# Design review: a nanobody against a Sphingomonadaceae VOC family protein

The target was a VOC family protein from Sphingomonadaceae.

Target sequence: MADDASPSLVARLSHVNLAIRDEQASRYFYVGLLGLEEVWRMPQPQPGLWLRIGTKQIHLLRPVDDAELPPQRILDRTPMAPHLAFSVDSVKQVAARLEAAGVPVVFSEFMEGQAFFTDPSGNILEIIEDGDSAED

Starting nanobody, numbered sequentially along the chain: QVQLVESGGGLVQPGGSLRLSCAASGSISLIPAMGWYRQAPGEQRESVASMNIFGTTEYADSVKGRFTISRDNAKNTVALQMNSLKPEDTAVYYCHATDVPPRSIDDYWGQGTQVTVSS

All structures and binding outcomes here were computed, and none was confirmed by experiment.

## Trial 1: T98I

T98I greatly weakened predicted affinity, so the starting design remained the baseline. Thr98, in the binder's CDR3, had only grazed target Ala100, whereas isoleucine rested against it. Elsewhere, binder Pro32 lost its contact with that same alanine, and binder Phe54 lost target Ala25. The added hydrophobic contact may have come at the expense of the surrounding fit.

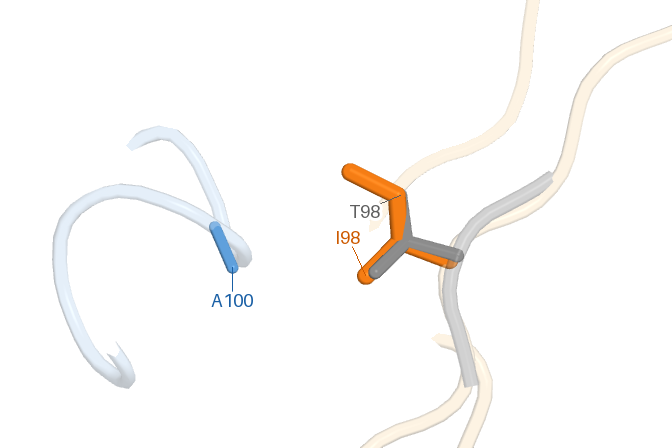
T98I beside target Ala100, with the old side chain in gray, the new one in orange and the target in blue. Here and below, any dashes link polar atoms that lie close in one sampled model; the discussion ignores those that don't recur across predictions.

## Trial 2: F54Y+I105L

The predicted outcome of F54Y+I105L was a large loss of binding. Phe54 in CDR2 had occupied a nonpolar patch formed by target Ala25, Phe29, Leu33, Val103 and Pro120, while Ile105 in CDR3 lay along target Ala96, Arg97 and Ala100. The variant could not be placed reliably and was dropped. Burying a tyrosine hydroxyl among nonpolar groups could be costly, but that effect was not separated from the change of branching at binder position 105.

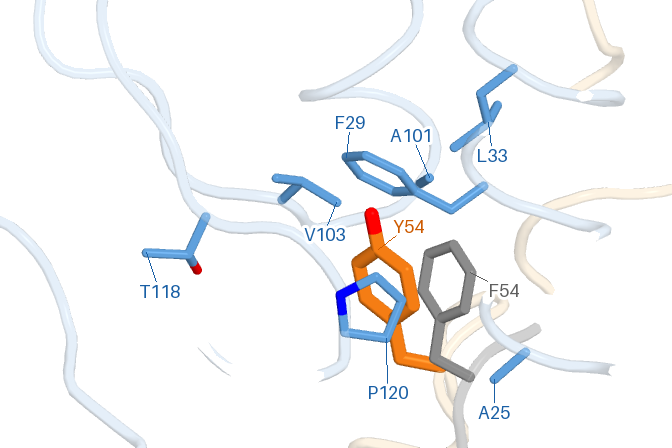
F54Y laid onto the earlier pose, with target Ala25, Phe29, Leu33, Ala101, Val103, Thr118 and Pro120.

## Trial 3: P102N+I105T

With P102N+I105T in CDR3, the target was predicted to be engaged far worse than by the baseline. Binder Pro102 had brushed target Arg97, and binder Ile105 had covered the helix around it. Neither replacement kept a consistent contact.

The nanobody also shifted: its Leu30 left target Gly32 and Leu33 for Arg27, its Pro32 moved from target Ala100 to Tyr28, and its Ile53 reached target Ala25. Losing proline's rigidity, isoleucine's nonpolar surface or both may have released CDR3.

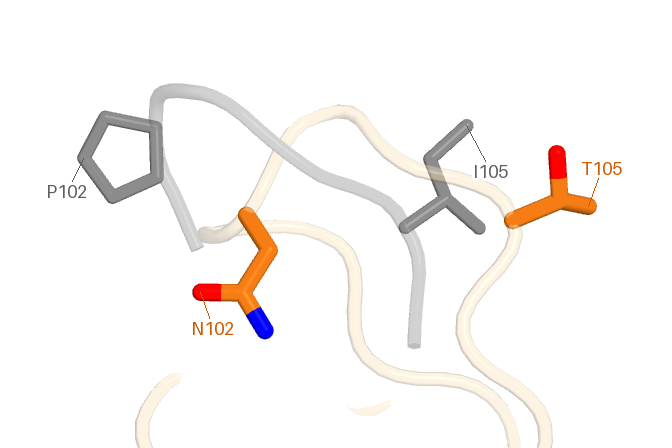
P102N+I105T with the old binder laid onto the new pose and no target residue near enough to draw.

## Trial 4: P32A

P32A was classified as affinity-enhancing in the prediction and became the baseline. In CDR1, Pro32 had contacted target Ala100 and Ala101 at the end of a helix, and alanine kept only the contact with Ala101. Packing at this position therefore did not explain the gain. Removing the proline ring may have let the loop settle more comfortably against the target.

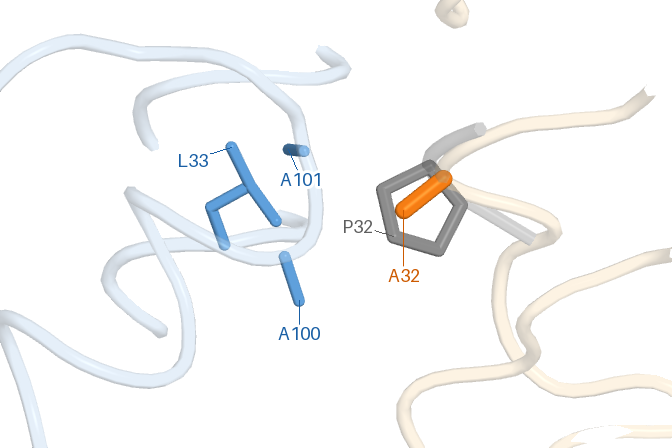
P32A with target Leu33, Ala100 and Ala101.

## Trial 5: V100F

Predicted affinity for V100F was severely compromised, and the P32A baseline stood. Val100 in the binder's CDR3 had leaned against target Arg97, whose long side chain offers nonpolar surface below its charged tip. With phenylalanine, no dependable binding geometry emerged. The ring was plausibly too large for a space that suited a compact, branched residue.

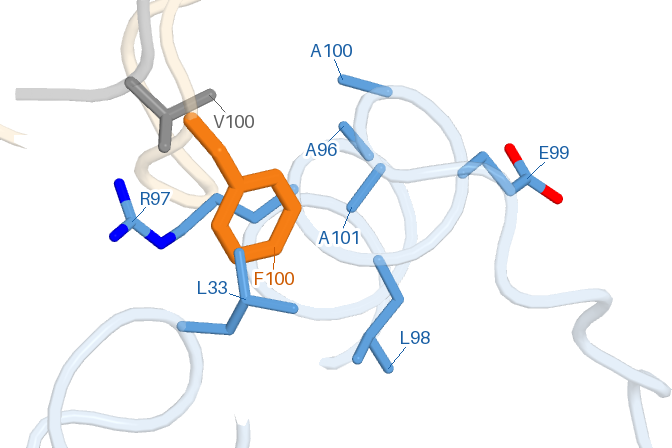
V100F laid onto the earlier pose, with target Leu33, Ala96, Arg97, Leu98, Glu99, Ala100 and Ala101.

## Trial 6: F54L+I105L

Benchmarked against the baseline, F54L+I105L ranked far lower for predicted binding. Binder Phe54 had filled the patch around target Phe29 and Leu33, and binder Ile105 had met target Ala96 and Ala100. The variant's position on the target was uncertain.

Both replacements were hydrophobic, which suggested that shape mattered as well as polarity at one or both sites. Because I105L was also present in trial 2, it could have contributed to both losses.

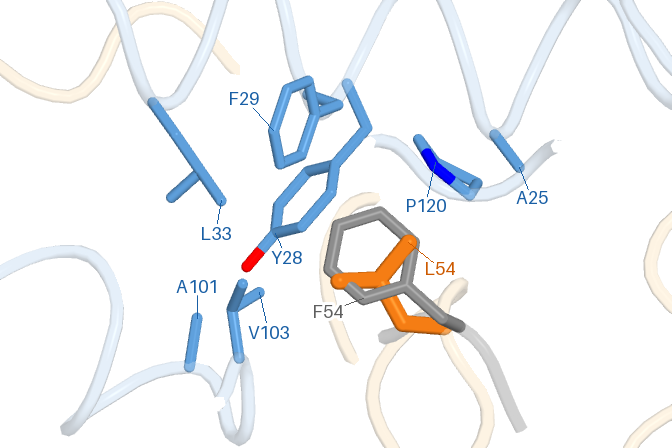
F54L with target Ala25, Tyr28, Phe29, Leu33, Ala101, Val103 and Pro120.

## Trial 7: T98N+P101T

T98N+P101T weakened predicted affinity and was not kept. In CDR3, Asn98 formed a hydrogen bond to the backbone of target Ala100, which threonine had scarcely reached. Binder Thr101 preserved the backbone hydrogen bond that proline had made to target Arg97, and binder Phe54 gained contact with target Tyr28.

These contacts did not account for the decline. The cost of stripping water from an amide, or a looser loop without proline, might have outweighed the new bond.

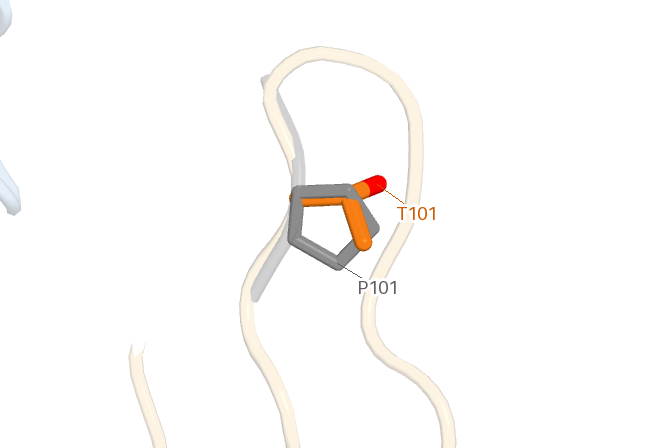
P101T, with no target residue close enough to be shown.

## Trial 8: T98S

The computed outcome of T98S was a large loss of binding, leaving the baseline unchanged. Binder Thr98 had made only marginal contact with target Ala100, yet removing its methyl group left the complex without a reliable arrangement. So faint a contact offered little explanation. The residue may instead have helped support the base of CDR3, a role for which serine could be too small.

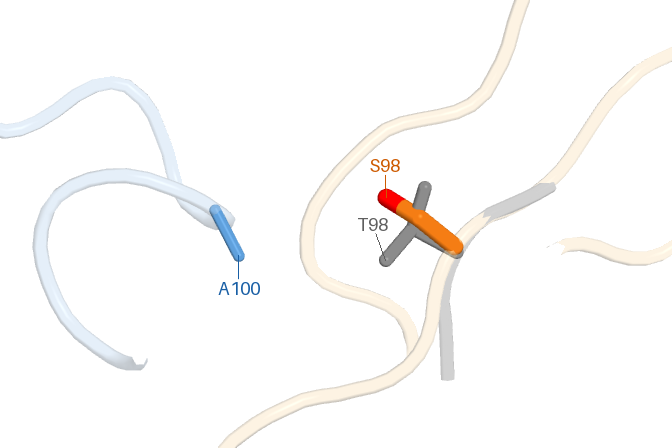
T98S laid onto the earlier pose, beside target Ala100.

## Trial 9: F54M+S104A

With F54M+S104A in place, modelled engagement of the target was far poorer than the baseline's. Binder Phe54 had sat in the target's nonpolar patch, while Ser104 in CDR3 only skimmed target Arg97. No trustworthy contacts could be assigned to the variant. Flexible methionine may have been a poor substitute for a flat, rigid ring, although a role for the serine in shaping its loop could not be excluded.

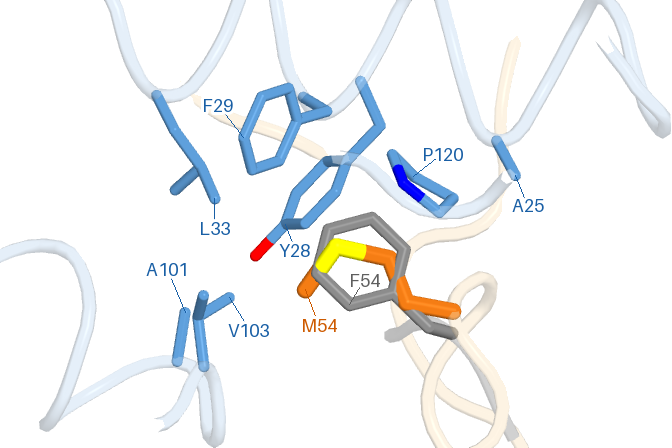
F54M with target Ala25, Tyr28, Phe29, Leu33, Ala101, Val103 and Pro120.

## Trial 10: S29Y+A32P

The prediction classified S29Y+A32P as strongly affinity-reducing, and it was set aside. In CDR1, Ser29 had lacked any persistent target contact, and Ala32 had rested on target Ala101. The variant had no well-defined placement.

Restoring proline reversed the mutation from trial 4, but the starting design had formed a defined interface with that proline. This suggested that the bulky tyrosine added a penalty of its own, perhaps by disturbing the loop.

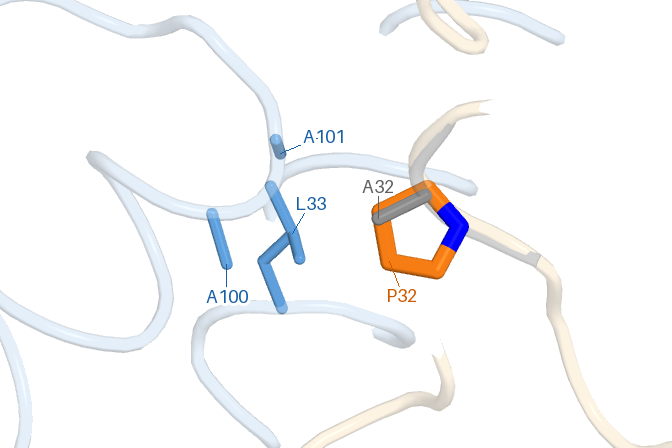
A32P laid onto the earlier pose, with target Leu33, Ala100 and Ala101.

## Trial 11: L30R+N52Y

For L30R+N52Y, predicted affinity was heavily compromised. Leu30 in CDR1 had spanned target Tyr28, Gly32 and Leu33, and arginine retained only Tyr28. In CDR2, Asn52 had hydrogen-bonded to the backbone of target Ala101. Tyrosine exchanged that bond for packing against target Ala100, Ala101 and Gly102, and binder Phe54 also picked up target Tyr28.

A charge beside a nonpolar helix face and the loss of a backbone hydrogen bond were both plausible costs. Neither mutation was tested alone or carried forward.

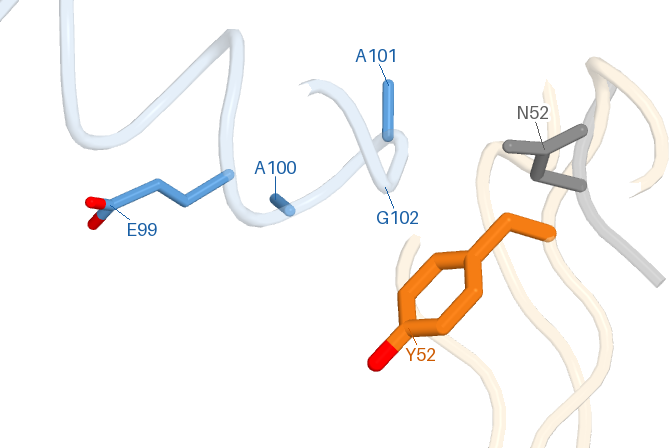
N52Y with target Glu99, Ala100, Ala101 and Gly102.

## Trial 12: T98Y

Compared with the baseline, T98Y ranked about equally for predicted binding and was not adopted. The binder's new tyrosine lay against target Ala100, where threonine had made only glancing contact, and binder Ser104 gained a backbone hydrogen bond to target Arg97. The position apparently had room for a ring, but the added contacts brought no clear benefit.

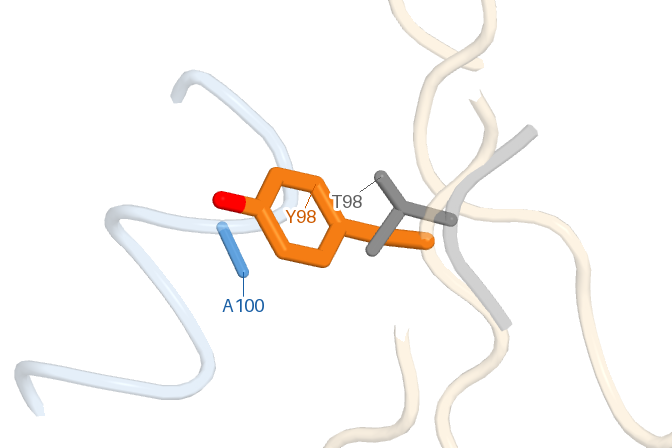
T98Y beside target Ala100.

## Trial 13: A32V+T98I

A32V+T98I improved predicted affinity and became the new baseline. Val32 in CDR1 contacted both target Ala100 and Ala101, where alanine had reached only the latter. Binder Ile98, like the threonine before it, merely grazed target Ala100.

Valine may have supplied snug nonpolar packing without proline's backbone constraint, but it was never tested alone, so the gain belonged to the pair. T98I had been strongly unfavorable alongside binder Pro32 in trial 1, which suggested that its effect depended on the residue at binder position 32.

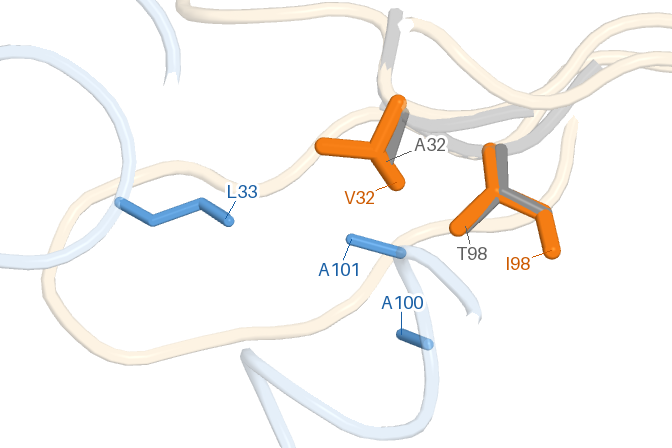
A32V+T98I with target Leu33, Ala100 and Ala101.

## Trial 14: V32L+A33F

The predicted outcome of V32L+A33F was a steep loss of binding, and the baseline kept Val32 and Ile98. Binder Val32 had fitted against target Ala100 and Ala101, with its CDR1 neighbor Ala33 just reaching target Ala100. Once both were enlarged, the nanobody could not be positioned with confidence. Crowding against the target helix or within the nanobody was a reasonable inference, though either mutation could have been responsible.

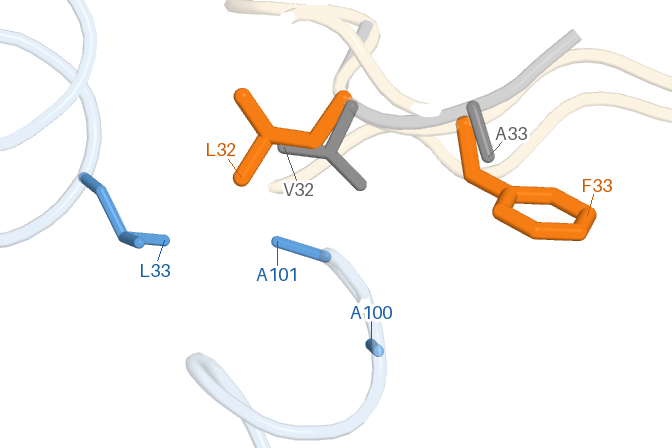
V32L+A33F with target Leu33, Ala100 and Ala101.

## Trial 15: V100F

With V100F placed on the updated baseline, predicted engagement of the target was far worse. Binder Val100 had both nestled against target Arg97 and hydrogen-bonded to it through its own backbone. As in trial 5, the phenylalanine variant yielded no credible pose. The same result in a second background strengthened the inference that this site had little room for a large ring.

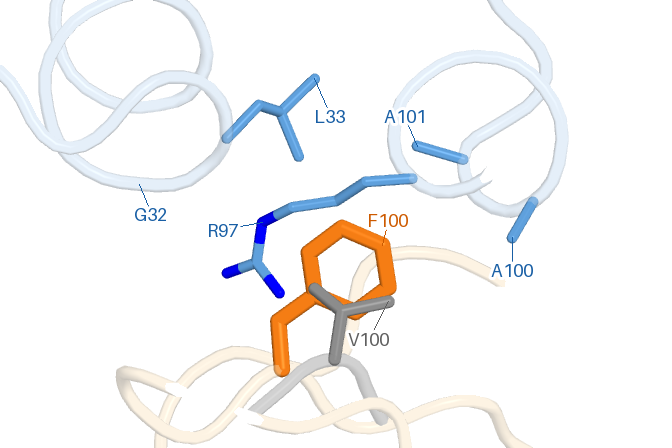
V100F with target Gly32, Leu33, Arg97, Ala100 and Ala101.

## Trial 16: I53F

I53F was computed to be strongly affinity-reducing and was discarded. In CDR2, phenylalanine contacted target Tyr28, as isoleucine had. However, the neighboring binder Phe54 lost target Leu33, and Asn73 in the binder's framework lost target Tyr28. The larger ring appeared to keep its own contact while displacing those around it.

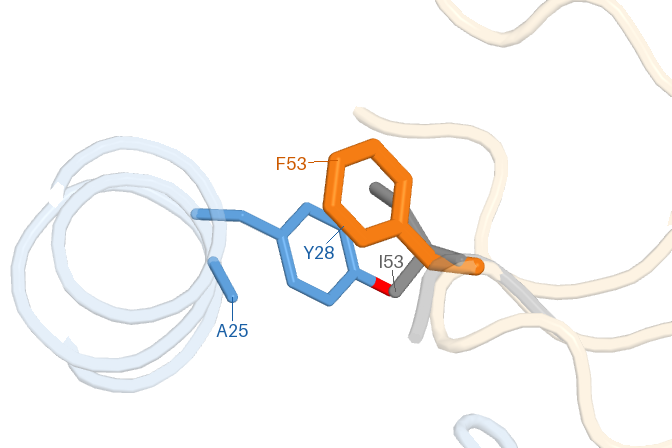
I53F with target Ala25 and Tyr28.

## Trial 17: L30I

Benchmarked against the baseline, L30I ranked far lower for predicted binding. Leu30 in CDR1 had stretched across target Tyr28, Gly32 and Leu33, whereas isoleucine held only Gly32. Glycine leaves a shallow hollow on a helix surface, and leucine, which branches farther from the backbone, may have been better shaped to cover that hollow and reach its edges.

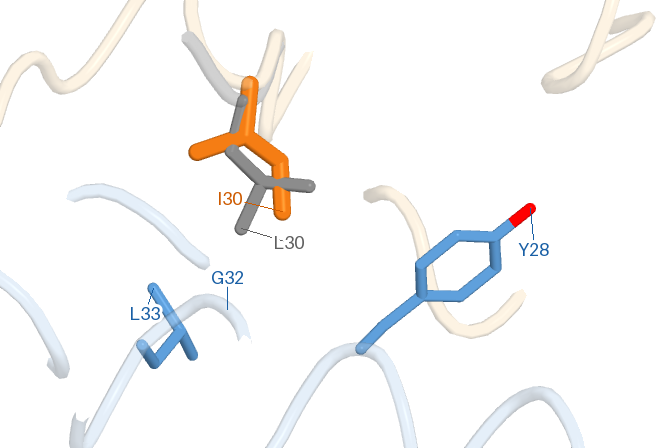
L30I with target Tyr28, Gly32 and Leu33.

## The resulting design

The best design was the baseline established in trial 13, which differed from the start by P32V+T98I. It ranked far above the starting nanobody for predicted binding, and its interface was modelled with confidence.

Final sequence: QVQLVESGGGLVQPGGSLRLSCAASGSISLIVAMGWYRQAPGEQRESVASMNIFGTTEYADSVKGRFTISRDNAKNTVALQMNSLKPEDTAVYYCHAIDVPPRSIDDYWGQGTQVTVSS

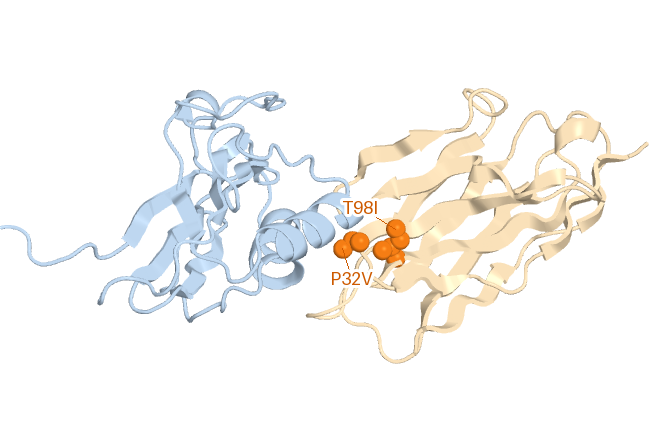
The whole final complex, with the target in pale blue, the binder in pale orange and the side chains changed by P32V+T98I as orange spheres.

## What this target wants from a binder

The predictions favored closely fitted nonpolar side chains across two helical stretches of the target. On one, binder Leu30 covered target Tyr28, Gly32 and Leu33, while binder Ile53 and Asn73 also met target Tyr28. Binder Phe54 placed its ring among target Ala25, Phe29, Leu33 and the loop residue Pro120. Every variant that replaced it fared much worse, although each carried a second mutation.

On the other stretch, the predictions favored compact aliphatic residues: binder Val32 against target Ala100 and Ala101, binder Val100 against target Arg97, and binder Ile105 against target Ala96 and Ala100. Hydrogen bonds ran from binder Asn52 to the backbone of target Ala101, and from the backbones of binder Val100 and Pro101 to target Arg97. Both predicted gains involved a small, nonpolar residue other than proline at binder position 32, and binder Ile98 was favored only together with Val32.

The predictions disfavored phenylalanine at binder positions 53 and 100, isoleucine at 30, serine at 98, joint enlargement of 32 and 33, and polar replacement of 102 and 105 together. Several variants added contacts without improving predicted binding, so a new contact was a poorer guide than the fit of the interface as a whole.